The starting design is a nanobody of 114 residues directed at a copper-binding protein, and modelling finds no reliable way for it to sit on that target. Both the structures and the binding outcomes described here are computational estimates, and none has been measured.

The target sequence is: MKLRYSFCVSLLVCLLASQWVAADDITRRATRLEPLELNAADGFSIKRYELEAGVYYRWRIQSDGLEEYKLLAPDFFRESWIDQVVVEGLEVKPMGLHAVEFDRSGQMDVWFVTIRPGTYPFYIEGLERQGFSGEFVVK

The starting nanobody sequence is: QVQLVESGGGLVQVGGSLRLSCVVSGSVSDVDNVGWYRQAPGKRREMVADIYSDGDTLYAGSVKGRFTISRDNAKKTSYLQMNNVKPEDTGVYYCRLDALSYYWGQGTQVTVSS

This is the structural model for those sequences.
């Protein structure tokens, strides 16, 4: 009788210990781009992304909070379907995207499909010559 | 509350190996990814490796082929296996957990010496 309780408790503890396991969500699988770091001293950490048209991407953008950063990519956003922008787990489902702006340190994820091949600049408004100019190359 | 504790840092010779561990305590829901970042003296913190809930991984170009990220969900632990280390790998290594919130560990020093 006590041995049966011991086995049940052990199985229950093992089941509880696996609570960190997340289920696969194949419907949310995207190609994750290397994060873009916004650094006041160094500019963009990545100046060039090579992409494929029709592929679903997640673009993570991280700010050091030492400048006000308005990130623009007007031609790229126009030629892409923006699925969502995620900030601290909150999902925005826009009909289009003009800019993302960081007034402090933080992180935004932009989830998109790019449709038309081409080369598309992305930059921080007003800071282009301070290392904040880059490009998407969509094939 | 959620806490991340790194361990396994220290002194390692060029060409050697080191394994970093990050233990997550507390209850966390909706985990997206666990990652490792590093900061060398005088440089910004940079991504080293990420592992996602679907098992996908992402590596910085400078460590691809030498470092391997893994996770043990039962132990709530992430590992960074560092092989064939180089002087450029010297820095403070931080664990990061992305869920509904973002969590950072306090960092563990890795020093690569000849």
């Amino acid at each position: 009788m006590k041995l049966r309780y011991s086995f049940c408790v052990s199985l229950l503890v093992c089941l509880l210990a696996s609570q960190w396991v997340a289920a696969d969500d194949i419907t949310r699988r995207a190609t994750r781009l290397e994060p873009l770091e916004l650094n006041a001293a160094d500019g963009f950490s990545i100046k060039r992304y090579e992409l494929e048209a029709g592929v679903y991407y997640r673009w993570r953008i991280q700010s050091d909070g030492l400048e006000e950063y308005k990130l623009l990519a007007p031609d790229f956003f126009r030629e892409s379907w923006i699925d969502q922008v995620v900030v601290e787990g909150l999902e925005v489902k826009p009909m289009g995207l003009h800019a993302v702006e960081f007034d402090r340190s933080g992180q935004m994820d932009v989830w998109f499909v790019t449709i038309r091949p081409g080369t598309y600049p992305f930059y921080i408004e007003g800071l282009e010559r301070q290392g904040f100019s880059g490009e998407f190359v969509v094939k | 509350q959620v806490q991340l504790v790194e361990s396994g840092g220290g002194l390692v010779q060029v060409g050697g190996s080191l394994r970093l561990s990050c233990v997550v305590s507390g209850s966390v829901s909706d985990v997206d990814n666990v990652g490792w970042y590093r900061q060398a003296p005088g440089k910004r913190r940079e991504m080293v490796a990420d592992i996602y809930s679907d098992g996908d991984t992402l590596y910085a170009g400078s460590v691809k082929g030498r470092f391997t990220i893994s996770r043990d969900n039962a132990k709530k632990t992430s590992y960074l296996q560092m092989n064939n280390v180089k002087p450029e790998d010297t820095g403070v290594y931080y664990c990061r957990l992305d869920a509904l919130s973002y969590y950072w560990g306090q960092g563990t020093q890795v020093t690569v010496s000849s």

Residues are numbered sequentially along each chain, not by an antibody scheme. All edits are to the binder, and each variant is made from and compared with the current lead, which at first is the starting design.

The variant D30N/D56E/D98Y is a poorer predicted binder than the starting design. It removes acidic side chains from CDR1 and CDR3 and lengthens one in CDR2. Neither molecule takes up a well-defined position on the target, so there are no dependable contacts to explain the difference.

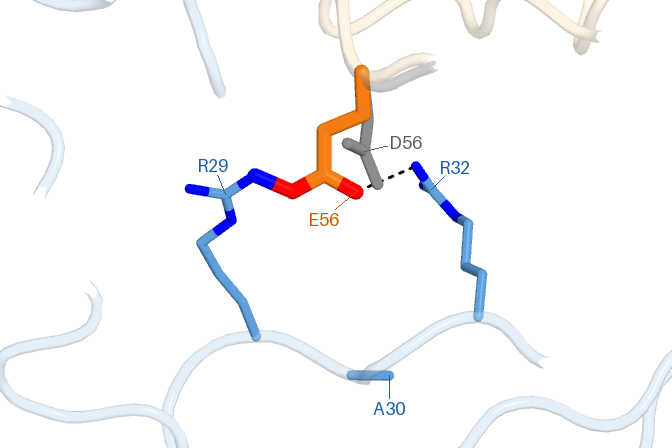
D56E near target R29, A30 and R32, with the old binder overlaid on the new pose; in the close-ups, old side chains are gray, new ones orange and target residues blue. In every panel, a dashed line is a polar contact in that particular model; the text counts only contacts that most of the models share.

V31Y is computed to be unfavorable. A large aromatic side chain replaces a small branched one in CDR1, but the placement of the nanobody stays uncertain and the cause of the decline is unclear.

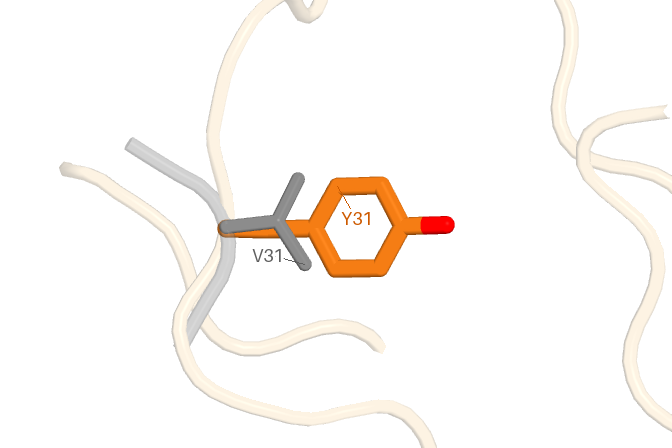
V31Y, with the old binder overlaid on the new pose and no target residue near enough to be drawn.

D32S/N33L/S53N also scores below the starting design. CDR1 loses a charge and gains a hydrophobic residue, while CDR2 gains an amide. Once more there is no trustworthy model of the complex from which to judge the separate edits.

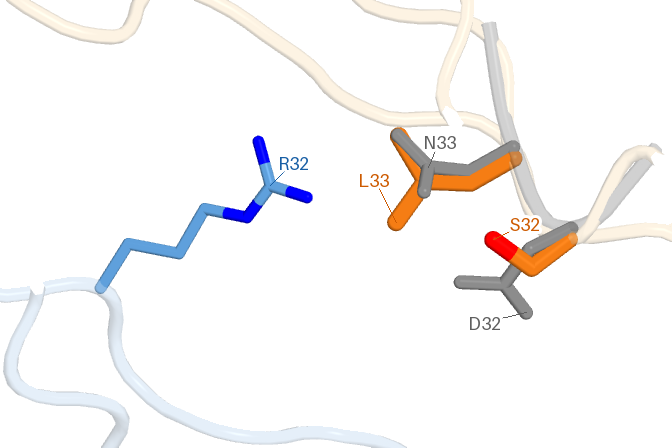
D32S and N33L near target R32, with the old binder overlaid on the new pose.

Y52E/D98Y/L100G is predicted to strengthen binding greatly and becomes the current lead. The nanobody now has a defined pose. In CDR2, E52 rests against the target's loop residue R32 and forms salt bridges with it and with strand residues R58 and R60, a positive cluster well suited to a carboxylate. In CDR3, Y98 lies against target E88, G106 and Q107, hydrogen bonding to E88 and to the backbone of Q107. The original aspartate might have been repelled by E88, whereas tyrosine can donate a hydrogen bond to it. G100 only grazes E88, so its role may be to make room or let the loop bend.

The gain belongs to the three edits together. D98Y also appeared in the first variant, where it did not suffice to establish a pose.

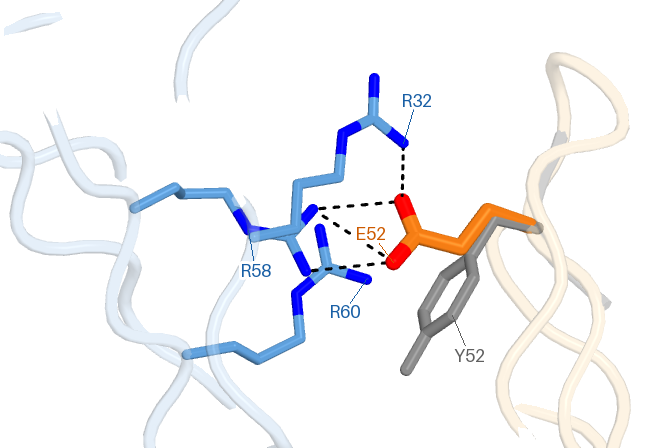
Y52E with target R32, R58 and R60, the old binder overlaid on the new pose.

D56Q/L58A/Y102L is strongly disfavored by the calculation, and the pose becomes uncertain. In the current lead, binder D56 forms a salt bridge with target R32, L58 lies against target E34 and P35, and Y102 covers target Q62 and G106 while hydrogen bonding to Q62. The edits remove a charge, shorten a hydrophobic side chain and take away an aromatic ring, and any of these losses could matter.

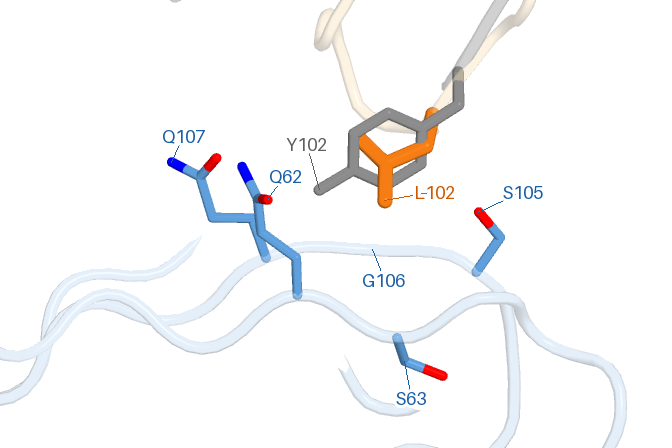
Y102L beside target Q62, S63, S105, G106 and Q107.

D56E/R96M scores above the current lead and replaces it. The longer E56 still lies against target R32 but no longer forms the salt bridge. In CDR3, R96 had a salt bridge with target E37 and a hydrogen bond to Q62, whereas M96 makes no persistent contact. Elsewhere, binder N33 gains a hydrogen bond to target R60, and framework residues R44 and M47 settle against target S45 and P35, respectively. Binder Y37 loses its contacts with target E37, and L58 leaves target E34.

The contacts at the edited positions do not account for the improvement. A small shift in how the nanobody sits may outweigh the lost salt bridges, though neither edit can be credited alone.

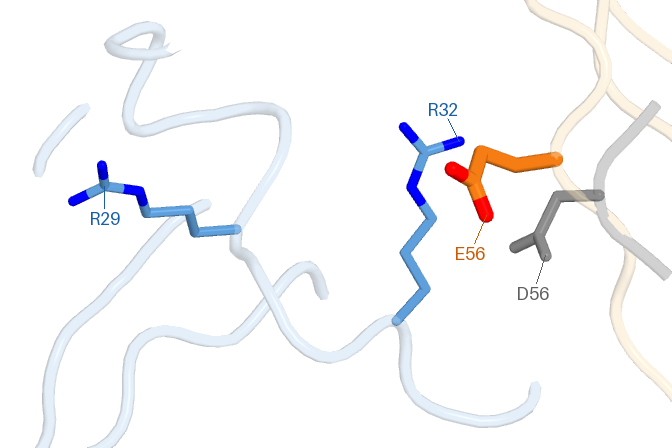
D56E beside target R29 and R32.

With E56Q/Y98W, predicted binding weakens sharply, although a defined pose survives. Q56 stays against target R32 and hydrogen bonds to it, but carries no negative charge. W98 lies against target Q62, G106 and Q107 and hydrogen bonds to Q107, yet loses the tyrosine's contacts with E88 and its bond to the Q107 backbone. Binder Y102 regains a hydrogen bond to target Q62, while M47 parts from target P35. The new hydrogen bonds evidently do not compensate, perhaps because the tyrosine's fit or the charge near R32 matters more.

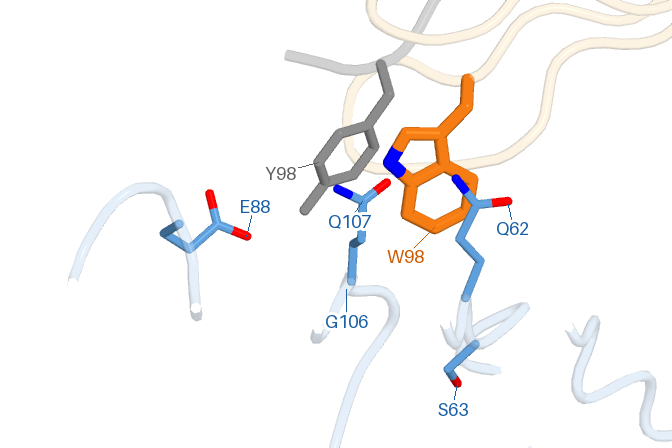
Y98W among target Q62, S63, E88, G106 and Q107.

N33Q/Y98K is a much poorer predicted binder, with no reliable placement on the target. Binder N33 had hydrogen bonded to target R60 and Q107, and glutamine carries the same amide farther out, possibly too far. Lysine at position 98 could in principle pair with target E88, but it lacks the flat ring that rested on G106 and Q107.

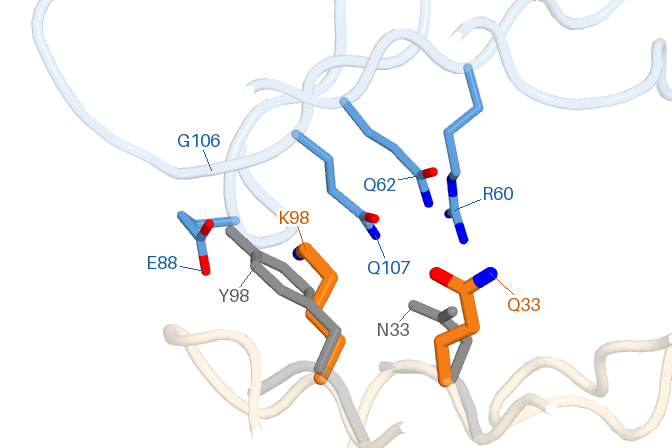
Y98K and N33Q with target R60, Q62, E88, G106 and Q107, the variant overlaid on the earlier design's pose.

E52Y/E56D/Y98D is computed to be highly unfavorable. It restores the starting residues at these positions, and the defined pose disappears. The carboxylate that bridged target R32, R58 and R60 is gone, and an acid replaces the tyrosine beside target E88. Since D56 was compatible with a defined pose earlier, the other two reversions are the likelier causes. M96 and G100, which remain, do not hold the pose by themselves.

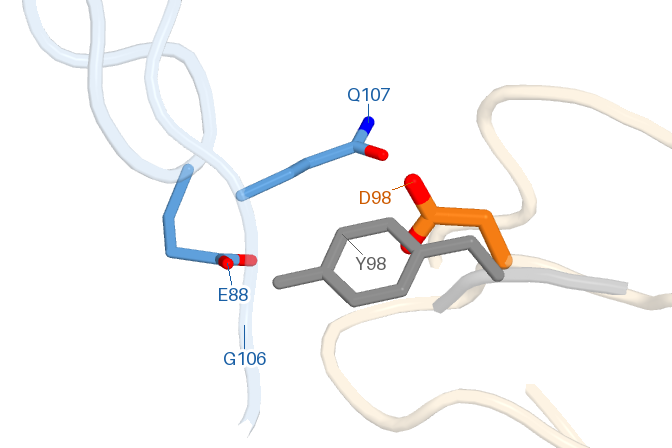
Y98D with target E88, G106 and Q107, the variant overlaid on the earlier design's pose.

Y102F is favored by the calculation and is carried forward as the current lead. This CDR3 edit removes only a hydroxyl group. The ring still lies against target Q62 and G106, while the hydrogen bond that Y102 was making to Q107 is lost. Because the edit stands alone, the gain can be assigned to it. A plausible reading is that the ring supplies the useful contact, and that the hydroxyl's bond does not repay the cost of removing it from water.

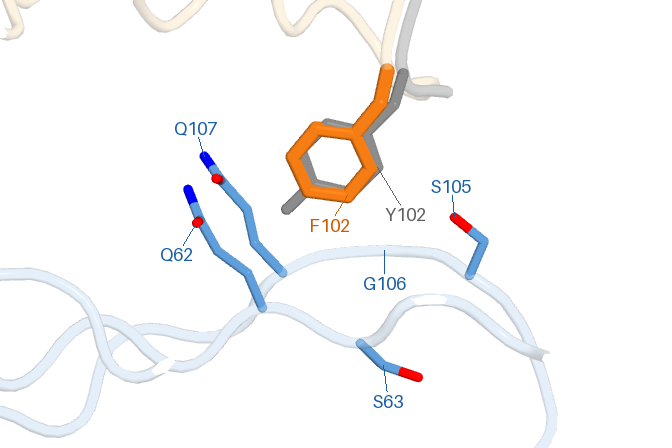
Y102F beside target Q62, S63, S105, G106 and Q107.

E52Q/D54W scores far below the current lead and leaves the pose unresolved. Both edits remove negative charge from CDR2, where E52 paired with target R32, R58 and R60, and D54 paired with R32. Glutamine keeps nearly the shape of glutamate, which suggests that charge is what counts, although the bulky tryptophan could be disruptive in its own right.

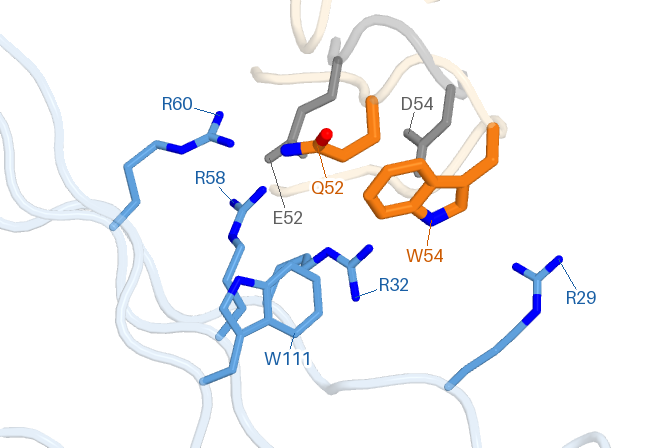
E52Q and D54W with target R29, R32, R58, R60 and W111.

The calculation strongly disfavors E52S/D54Y/G100N, for which no dependable pose emerges. The same CDR2 acids give way to different neutral residues, again removing their salt bridges to the target arginines. Asparagine at position 100 also adds a side chain near target E88 and may restrict CDR3. The recurrence supports a need for negative charge in CDR2, without isolating it.

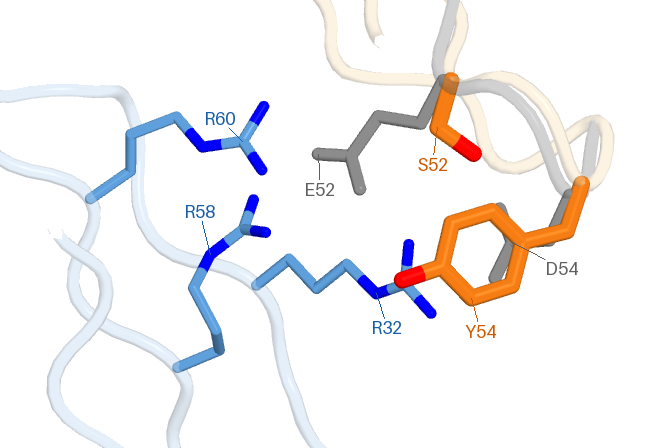
E52S and D54Y with target R32, R58 and R60, the variant overlaid on the earlier design's pose.

D30N/N33D/E52Y is predicted to weaken binding markedly, and the nanobody's position is again undetermined. Binder D30 has no lasting contact to lose, but N33 hydrogen bonds to target Q107, and aspartate cannot donate a hydrogen bond as the amide can. Tyrosine at position 52 gives up the salt bridges to target R32, R58 and R60. A new acid in CDR1 thus fails to make up for the one removed from CDR2.

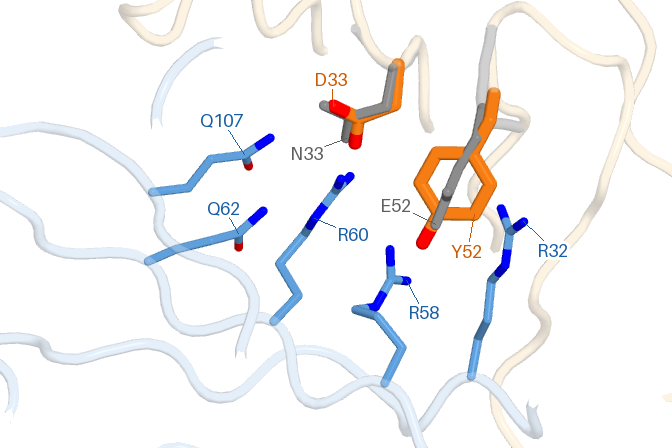
E52Y and N33D with target R32, R58, R60, Q62 and Q107, the variant overlaid on the earlier design's pose.

N33R/Y98P/G100D is a far poorer predicted binder and has no settled pose. Arginine replaces the amide that bonded to target Q107 and brings positive charge near target R60. Proline removes the tyrosine's ring and hydroxyl and constrains the CDR3 backbone, while D100 puts an acid close to target E88. Each edit is a plausible liability, and their effects cannot be separated.

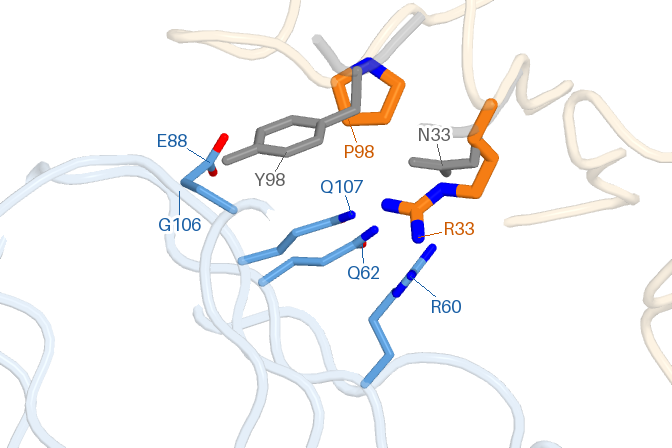
Y98P and N33R with target R60, Q62, E88, G106 and Q107, the variant overlaid on the earlier design's pose.

N33D/Y98F/F102S scores far below the current lead, with the pose lost as well. The binder gives up the amide that met target Q107, the hydroxyl suited to bonding with target E88, and the ring covering target Q62 and G106. Removing a tyrosine hydroxyl helped at position 102, but the accompanying edits obscure what the same change does at position 98.

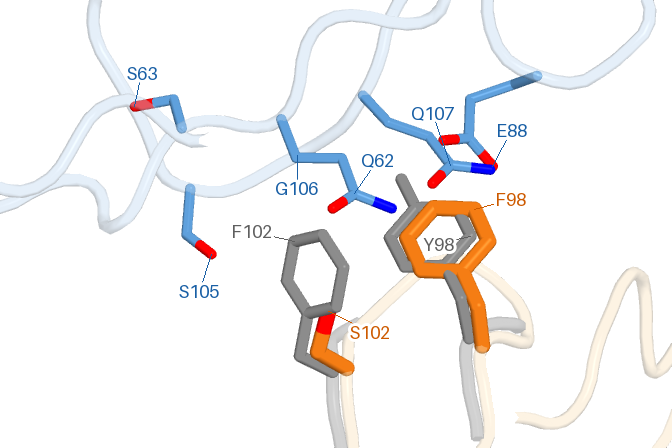
Y98F and F102S with target Q62, S63, E88, S105, G106 and Q107, the variant overlaid on the earlier design's pose.

The best design overall is therefore the one reached with Y102F, which carries Y52E/D56E/R96M/D98Y/L100G/Y102F relative to the start. It is a far better predicted binder than the starting design, and its interface is modelled with confidence.

Its sequence is: QVQLVESGGGLVQVGGSLRLSCVVSGSVSDVDNVGWYRQAPGKRREMVADIESDGETLYAGSVKGRFTISRDNAKKTSYLQMNNVKPEDTGVYYCMLYAGSFYWGQGTQVTVSS

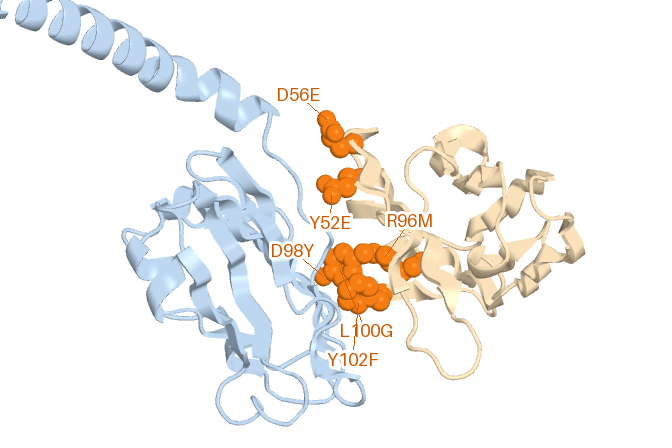
The whole final complex, with the target in pale blue, the binder in pale orange and the side chains that differ from the start as orange spheres.

On this target, the predictions favor a binder that presents acidic side chains to the cluster of R32, R58 and R60. Binder E52 lies at its center, with D54 pairing with target R32, E56 resting against that same arginine, and D32 of CDR1 pairing with target R60. On the neighboring strand surface, the predictions favor aromatic rings in CDR3: a tyrosine at position 98 that can hydrogen bond to target E88 and the Q107 backbone, and a phenylalanine at position 102 over target Q62 and G106. The favored design also keeps a short amide at position 33 for target Q107, glycine at 100 and methionine at 96, though none of these is tested alone.

Unchanged residues complete the modelled interface. Binder M47 and L58 offer hydrophobic surface to target P35, binder R45 pairs with target E37, and binder R44 hydrogen bonds to the backbone of target D42 and F44.

The calculations argue against neutralizing the CDR2 acids, replacing N33 or Y98, removing the ring at position 102, or placing an acid beside target E88, with the caution that this evidence comes from combined edits. They also give no reason to preserve every polar contact, since predicted binding improves in variants that give up salt bridges or a hydrogen bond while E52 and the CDR3 rings stay in place.